# Antibody variants against the chaperone modulator CbpM

The target is the chaperone modulator CbpM from Alteromonadales.

Target sequence: MSETLLIISFEELCHIEQLSKDMIIEVIDYGIAEPVSGDNTRNWVFDTNSVRWVKKAITLYSQLELDWIAVAMIVELLKQKEKLTEENENLQRRLMRF

Starting antibody Fv, numbered sequentially along each chain: VH: QVQLQESGPGLVKPSETLSLTCTVSGFSLKFYSLHWVRQAPGKGLEWLGVIFAKGSTSYNTPFTSRLTISVDTSKNQFSLKLSSVTAADTAVYYCARAGHSAFDHWGQGTLVTVSS VL: EIVLTQSPDFQSVTPKEKVTITCRASQSVDKYLHWYQQKPDQSPKLLIKHASTLESGIPSRFSGSGSGTDFTLTINSLEAEDAATYYCQQSGDYPLTFGQGTKLEIK

Predicted complex (target, then binder):
């Protein structure tokens, strides 16, 4: 079964619980979420995996009283950590074949 | 200090491609959206487009077929290419950084004249 | 596309007086309205972000108000160095747009 990439519209992203339009605009401005396609807000779509990161960003912003650039840096580090963890697990599986 | 500086040729012939580079310092391109704005002589400001921190772009409607914005994070540069220029594209071109959805830092601007 | 209409286009003003510039949006932009000052042969300078938040380093005689479609930039006690063209800009929807500008001159 291949991994399925799901998309969400800009309007749907703005309706996520506990998010305000203010927060979504900041999240886009600082690169926490970006449109995967579309040339204006009406036809912008986002990867649904981005919802997880948007929710993490809002938690960091509100509960730790961080500014948005600090939130964006932390989220980027968390994404990199997740990617490296997956790569490490893949490499360990390959080594176990021997 | 946050700085942006435009560079490129000041004279471009009609039908050719206008190419500009914005060199940035004092902030990371990984975390900010970057915009191009122009101003025809004696006229107002016109937003051209944006490149978001991870590389997605959005262009103003009149420019969607002619405009390309790109970034080279290893050189701290982002670029504008505007194809098929006419005299109407004569303007001062600015690069700008967005913070909190506002353009909090601007380059000095560079005049580009489109003339035979 | 959201059209921003500034008023007045031009105003000649006496120092120390209060100046008011308006910006009207064709659709609601909530609070995503920003004000810039541009002096001759200079790049624009951010004054006010999000309708009413004064940018760091900007004199307190500048203030902004409004939300939705009607916005105001106020200069309380104009100084000679405030002679410039002023622009509003919205970021509530793409494409981003600017008002046509308001030129202030000193009498």
């Amino acid at each position: 079964m291949s991994e399925t990439l799901l998309i969400i519209s800009f309007e749907e992203l703005c309706h996520i619980e506990q998010l305000s339009k203010d927060m979504i605009i900041e999240v886009i401005d600082y690169g926490i979420a970006e449109p995967v396609s579309g040339d204006n807000t009406r036809n912008w779509v986002f990867d649904t995996n981005s919802v997880r990161w948007v929710k993490k960003a809002i938690t960091l912003y509100s509960q730790l009283e961080l500014d948005w650039i600090a939130v964006a840096m932390i989220v980027e580090l968390l994404k990199q950590k997740e990617k490296l963890t997956e790569e490490n697990e893949n490499l360990q599986r390959r080594l176990m074949r021997f | 200090q946050v700085q942006l500086q435009e560079s490129g040729p000041g004279l471009v012939k009609p039908s050719e491609t206008l190419s500009l580079t914005c060199t940035v310092s004092g902030f990371s391109l990984k975390f900010y959206s970057l915009h191009w704005v122009r101003q025809a002589p004696g006229k107002g400001l016109e937003w051209l487009g944006v490149i978001f921190a991870k590389g997605s772009t959005s262009y103003n409607t009149p420019f969607t077929s002619r405009l390309t914005i790109s970034v080279d994070t290893s050189k701290n540069q982002f670029s504008l290419k505007l194809s098929s220029v006419t005299a109407a594209d004569t303007a001062v071109y600015y690069c700008a950084r967005a913070g909190h959805s506002a353009f909090d830092h601007w380059g000095q601007g560079t005049l580009v004249t489109v003339s035979s | 596309e959201i059209v921003l209409t500034q008023s007045p286009d031009f105003q000649s003003v006496t120092p120390k007086e209060k100046v008011t510039i308006t910006c009207r949006a064709s659709q609601s932009v909530d609070k995503y309205l920003h004000w810039y000052q541009q002096k001759p042969d200079q790049s624009p300078k951010l004054l006010i972000k999000h309708a009413s938040t004064l940018e760091s380093g900007i004199p307190s005689r500048f203030s902004g108000s409004g939300s939705g479609t009607d916005f105001t930039l106020t200069i309380n006690s104009l100084e000679a160095e405030d002679a410039a063209t002023y622009y509003c800009q919205q970021s509530g929807d793409y494409p981003l747009t600017f008002g046509q500008g308001t030129k202030l001159e000193i009498k």

All structures and effects described here come from computation, not from experiment.

## The contacts around target E76

The first mutant combines K to F at heavy-chain position 54 with S to G at light-chain position 91. The lysine lies against target E34, hydrogen-bonds to it through the backbone and forms a salt bridge with target E76, while the serine only grazes target I25. The predicted effect on binding is detrimental. No reliable pose emerges, and this pair alone cannot tell us which edit is responsible.

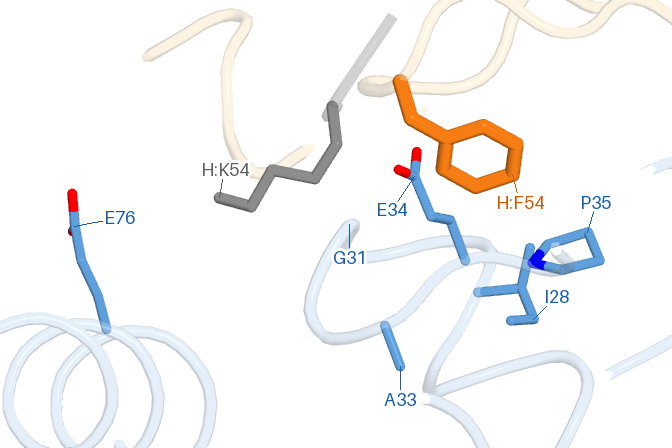
K to F at heavy-chain position 54, with the old side chain gray, the new one orange and target residues, including E34 and E76, blue. These views use one predicted model apiece and draw its polar contacts as dashes; the text goes by what most predictions agree on, which may be fewer bonds.

Next comes K to F at heavy-chain position 54 alone, replacing the same partner of target E34 and E76. Were the binder to take on this edit, the expected result would be a loss of binding. The pose is again uncertain, but a reasonable inference is that a greasy ring suits two carboxylates less well than a flexible cation does. The starting design remains the incumbent.

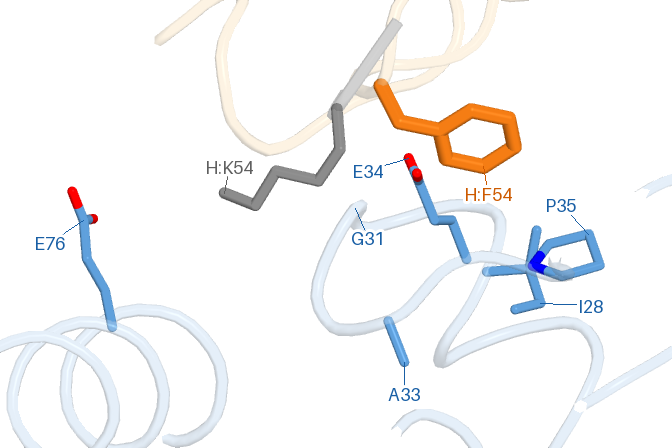
K to F at heavy-chain position 54, shown with target E34, P35 and E76.

Another mutant carries F to W at heavy-chain position 31 and Y to D at light-chain position 94. The phenylalanine rests on target helix residues I69, A72, M73 and E76, and the tyrosine on target W44. This binder is predicted to be looser than the incumbent, and it cannot be placed with confidence. The indole may crowd the helix, or the aspartate may pay a desolvation cost beside the target's tryptophan.

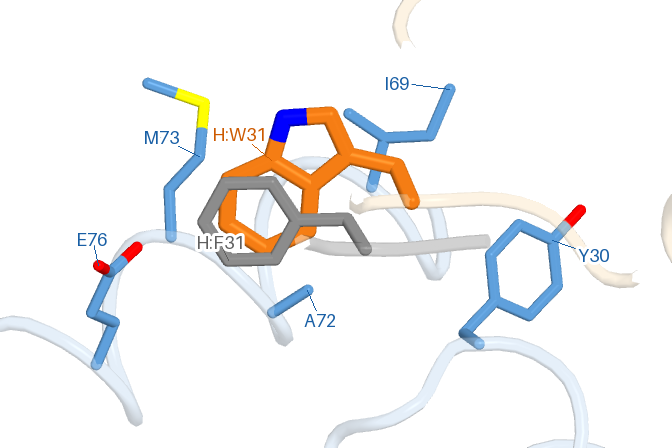
F to W at heavy-chain position 31, shown with target I69, A72, M73 and E76.

## Light-chain CDR3 beside target K21

G to L at light-chain position 92 changes a residue whose one contact is a backbone hydrogen bond to target K21. It yields a binder that is modelled to grip the target more firmly, and this becomes the incumbent.

The leucine trades that bond for packing against K21, probably exploiting the lysine's nonpolar stem. Elsewhere, heavy-chain S58 gains contacts with target G38, D39 and W44, while heavy-chain F31 leaves target E76, heavy-chain A53 loses its bond to target E34, and heavy-chain H100 stops leaning on target E26. The benefit may therefore not be purely local.

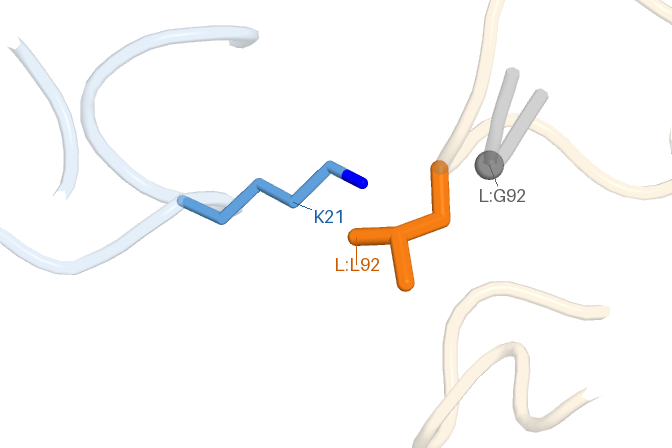
G to L at light-chain position 92, shown with target K21.

## Heavy-chain CDR2 along the target loop

With the leucine in place, K to F at heavy-chain position 54 is paired with S to T at heavy-chain position 58. The lysine still engages target E34 and E76. The serine touches target D39 and hydrogen-bonds to target W44 and the G38 backbone. Predicted affinity sinks far below the incumbent's, with no dependable pose. Threonine's extra methyl might disturb a snug polar site, although the phenylalanine is already unfavorable alone.

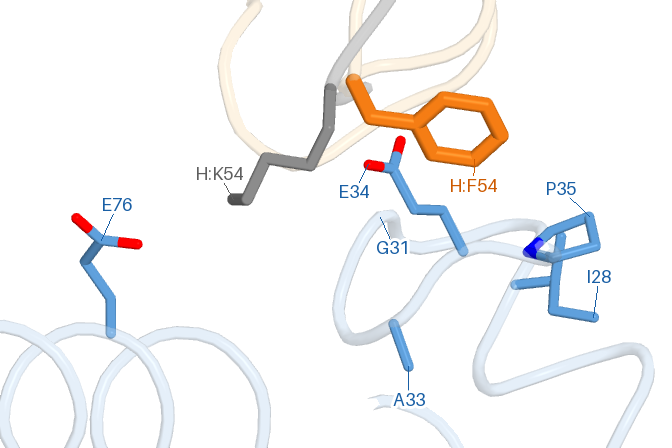
K to F at heavy-chain position 54, with target I28, E34 and E76 in view.

The next heavy-chain pair is Y to M at position 32 and S to R at position 56. The tyrosine lies on target Y30 and I69, and the serine hydrogen-bonds to target E34 and the P35 backbone. Computed affinity declines from the incumbent's.

Methionine finds no lasting contact, although heavy-chain F27 now reaches target I69. Arginine merely brushes the loop, and heavy-chain F52 and G55 lose contacts there too. Either lost aromatic packing or lost short hydrogen bonds could account for the decline.

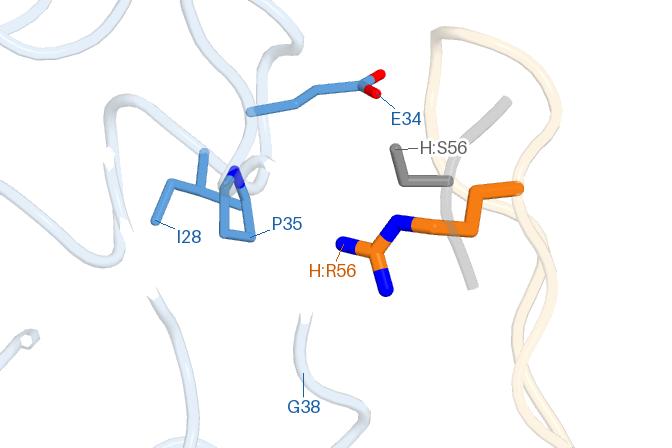
S to R at heavy-chain position 56, shown with target E34, P35 and G38.

## The light chain around target T41

Y to N at light-chain position 94 replaces a residue that, in the incumbent, nestles among target I25, N40, T41 and W44 and pairs backbones with T41. The modelled effect on binding is strongly detrimental. There is no trustworthy pose, but asparagine presumably cannot reproduce tyrosine's particular fit.

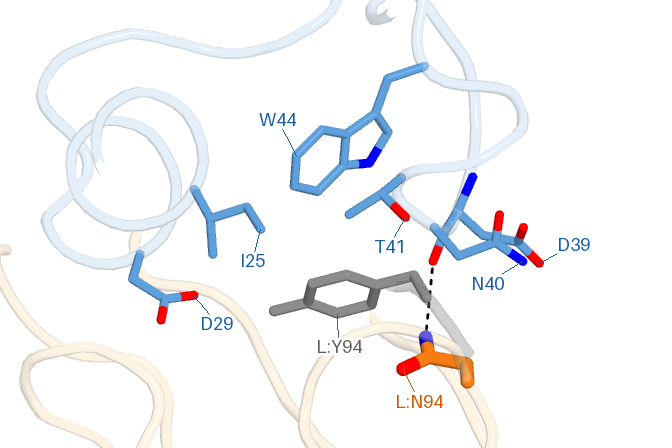
Y to N at light-chain position 94, shown with target I25, N40, T41 and W44.

Two light-chain edits follow, H to Y at position 50 and D to Q at position 93. The histidine hardly reaches target E26, whereas the aspartate forms a salt bridge with target K21 and a hydrogen bond with target T41. Were the binder to adopt both, a large loss of binding would be expected. Its placement is unresolved. Removing the charge opposite K21 is a plausible cause, but so is the added bulk at position 50.

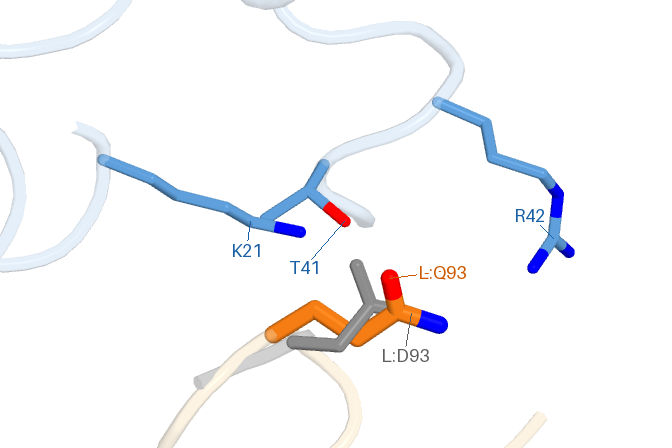
D to Q at light-chain position 93, laid onto the earlier design's pose, with target K21, T41 and R42.

## The surface from target E34 to W44

In the heavy chain, F to R at position 52 comes with Y to F at position 59. The original phenylalanine sits among target I28, E34, P35 and W44, and the tyrosine bonds to target D39 through its backbone. The binder is predicted to be far looser than the incumbent and has no settled pose. A charge in that largely nonpolar patch is the likelier culprit, since a backbone bond needs no tyrosine hydroxyl, but neither edit is tested alone.

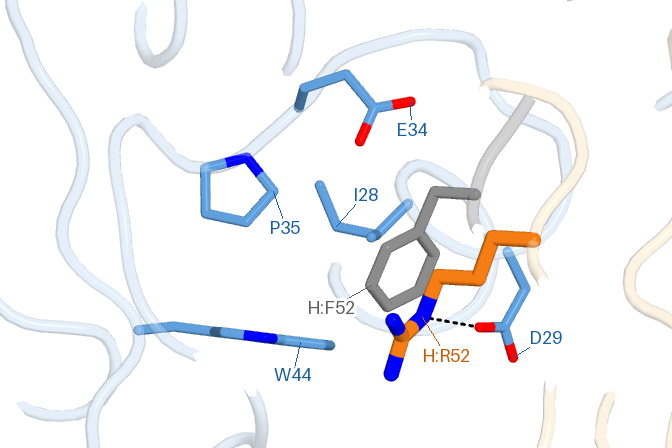
F to R at heavy-chain position 52, shown with target I28, E34, P35 and W44.

F to Y at heavy-chain position 52 alters the same ring, now alongside S to K at heavy-chain position 56, the hydrogen-bonding partner of target E34 and P35. The pair yields a binder computed to hold the target much less firmly. With no convincing structure, we can only suspect that the patch has little room for a hydroxyl, or that lysine is too long to make serine's bonds.

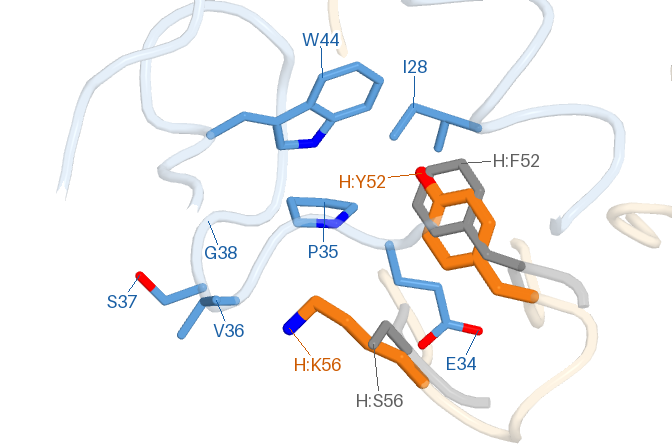
F to Y at heavy-chain position 52 and S to K at heavy-chain position 56, with target I28, E34, P35 and W44.

G to R at heavy-chain position 55 changes a residue whose backbone bonds to target E34. This mutant's predicted affinity falls below the incumbent's. The arginine only skims E34 and forms no salt bridge. Heavy-chain S56 loses part of its hold on that glutamate, and heavy-chain S33 loses its backbone bond to target D29. Glycine probably permits a turn geometry that arginine distorts, so a nearby opposite charge is not enough.

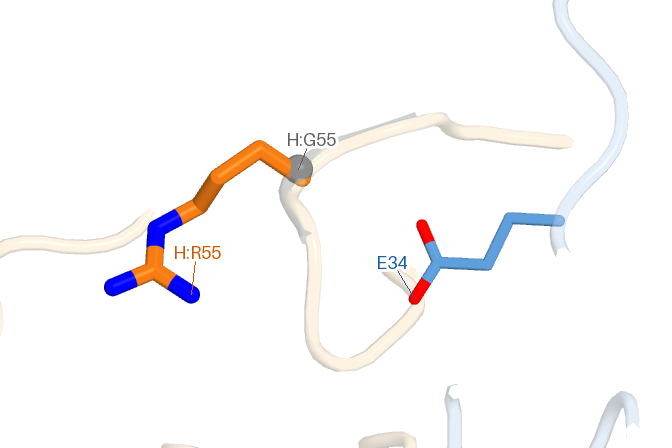
G to R at heavy-chain position 55, shown with target E34.

Y to F at light-chain position 94 removes the hydroxyl from the ring lying among target I25, N40, T41 and W44. Computed affinity shows a steep decline, and no pose is reliable. The hydroxyl appears to matter, but the contacts do not explain why, because the tyrosine's bond to T41 uses its backbone.

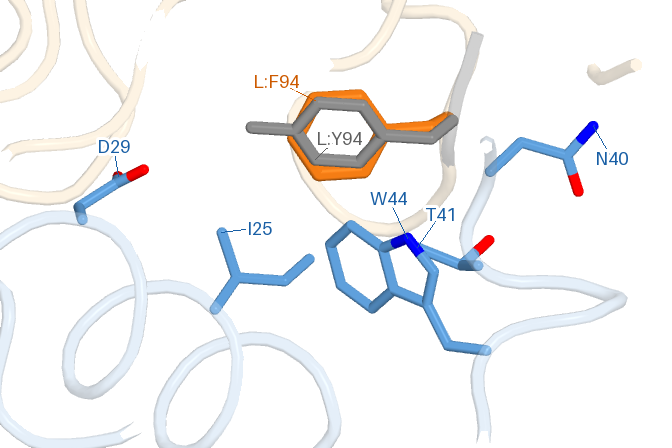
Y to F at light-chain position 94, shown with target I25, D29, T41 and W44.

## The target helix from D22 to Y30

The next mutant has Y to W at heavy-chain position 32 and S to R at heavy-chain position 33. The tyrosine contacts target Y30 and I69, and the serine shares a backbone hydrogen bond with target D29. The predicted effect on binding is favorable, and both edits join the incumbent.

Tryptophan makes no stable contact, while arginine lies against D29 in place of the backbone bond. Heavy-chain K30 gains a salt bridge to target E76. Heavy-chain A53 regains its backbone bond to target E34 as heavy-chain G55 and S56 lose theirs, and heavy-chain F52 leaves target W44. A cation beside D29 may be what helps, though the two edits cannot be separated.

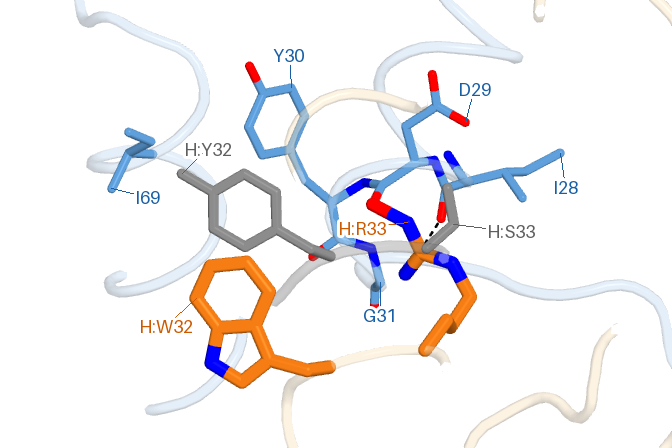
Y to W at heavy-chain position 32 and S to R at heavy-chain position 33, with target D29, Y30 and I69.

On this background come Y to F at light-chain position 32 and Y to I at light-chain position 94. The first tyrosine rests on target D22, the second on target N40, T41 and W44. Taking on both would be expected to cost a great deal of binding. No clear pose results. Suspicion falls on position 94, given its other substitutions, but position 32 may contribute.

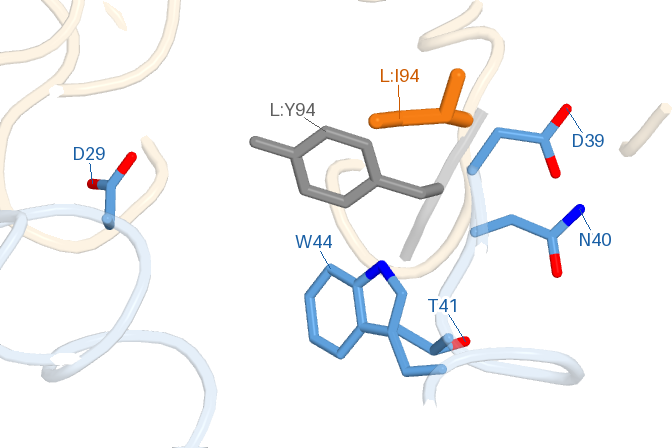
Y to I at light-chain position 94, shown with target N40, T41 and W44.

W to Y at heavy-chain position 32 is then combined with A to K at heavy-chain position 98. Neither outgoing residue touches the target consistently. The binder is predicted to be tighter than the incumbent and replaces it.

The restored tyrosine again lies on target Y30 and I69, and heavy-chain F31 also picks up I69. The lysine reaches target D29 and forms a salt bridge. Recovered aromatic packing and the new charge pair could each contribute.

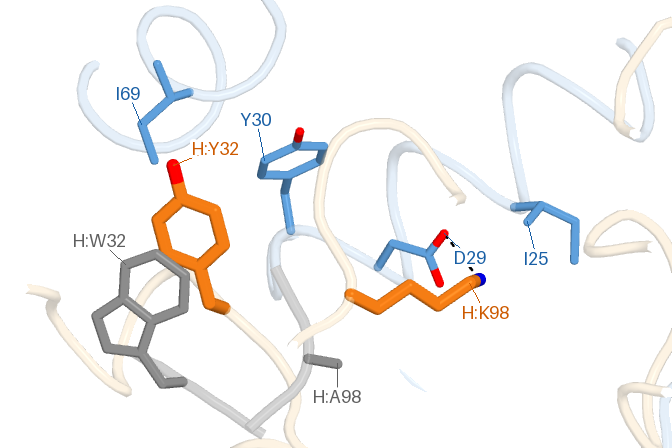
W to Y at heavy-chain position 32 and A to K at heavy-chain position 98, with target D29, Y30 and I69.

R to Y at heavy-chain position 33 comes with A to H at heavy-chain position 53. The arginine lies against target D29, and the alanine's backbone bonds to target E34. This yields a binder modelled to grip less firmly, so the incumbent stays.

Tyrosine touches target I28, D29 and G31 and hydrogen-bonds to E34 and the I28 backbone, while histidine keeps alanine's bond. Heavy-chain S56 and H100 gain packing, but heavy-chain F52 loses target I28. These contacts do not readily explain the decline, which might reflect the lost positive charge or crowding of F52.

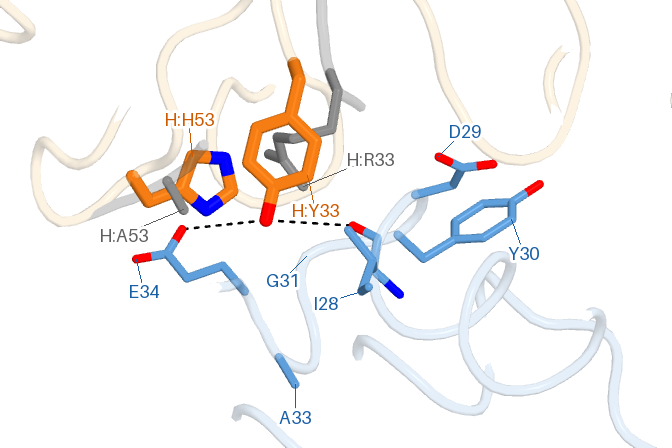
R to Y at heavy-chain position 33 and A to H at heavy-chain position 53, with target I28, D29, G31 and E34.

## The whole interface

The best design carries G to L at light-chain position 92, S to R at heavy-chain position 33 and A to K at heavy-chain position 98. It is predicted to bind far better than the start, with moderate confidence in the modelled interface.

Its sequence: VH: QVQLQESGPGLVKPSETLSLTCTVSGFSLKFYRLHWVRQAPGKGLEWLGVIFAKGSTSYNTPFTSRLTISVDTSKNQFSLKLSSVTAADTAVYYCARKGHSAFDHWGQGTLVTVSS VL: EIVLTQSPDFQSVTPKEKVTITCRASQSVDKYLHWYQQKPDQSPKLLIKHASTLESGIPSRFSGSGSGTDFTLTINSLEAEDAATYYCQQSLDYPLTFGQGTKLEIK

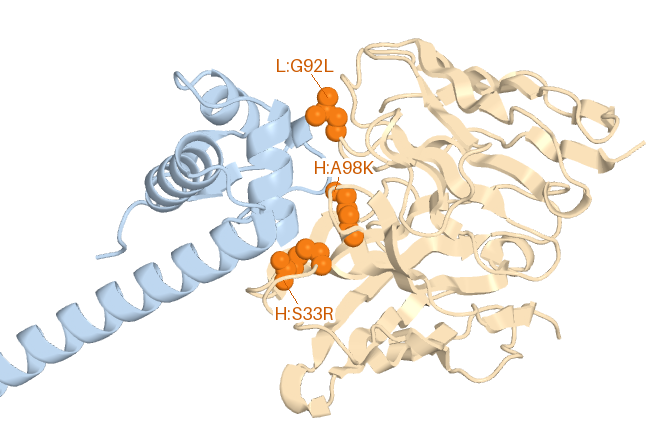
The final complex, with the target pale blue, the binder pale orange and side chains that differ from the start as orange spheres.

The predictions favor positive side chains at heavy-chain positions 33 and 98 facing target D29, though neither is tested alone. Around target K21 they favor leucine at light-chain position 92, with the acidic light-chain D93 retained. Aromatic packing comes from heavy-chain F31 and Y32 near target I69, heavy-chain F52 on target I28 and P35, and light-chain Y94 against target W44, where even phenylalanine is a poor substitute.

Along the target loop from E34 to D39, the predictions favor keeping heavy-chain K54 and the small heavy-chain residues G55, S56 and S58, although the evidence for the serines comes from paired edits. They argue against phenylalanine at heavy-chain position 54, against replacing light-chain Y94, and against long cations at heavy-chain positions 52, 55 or 56, however acidic the neighboring surface looks.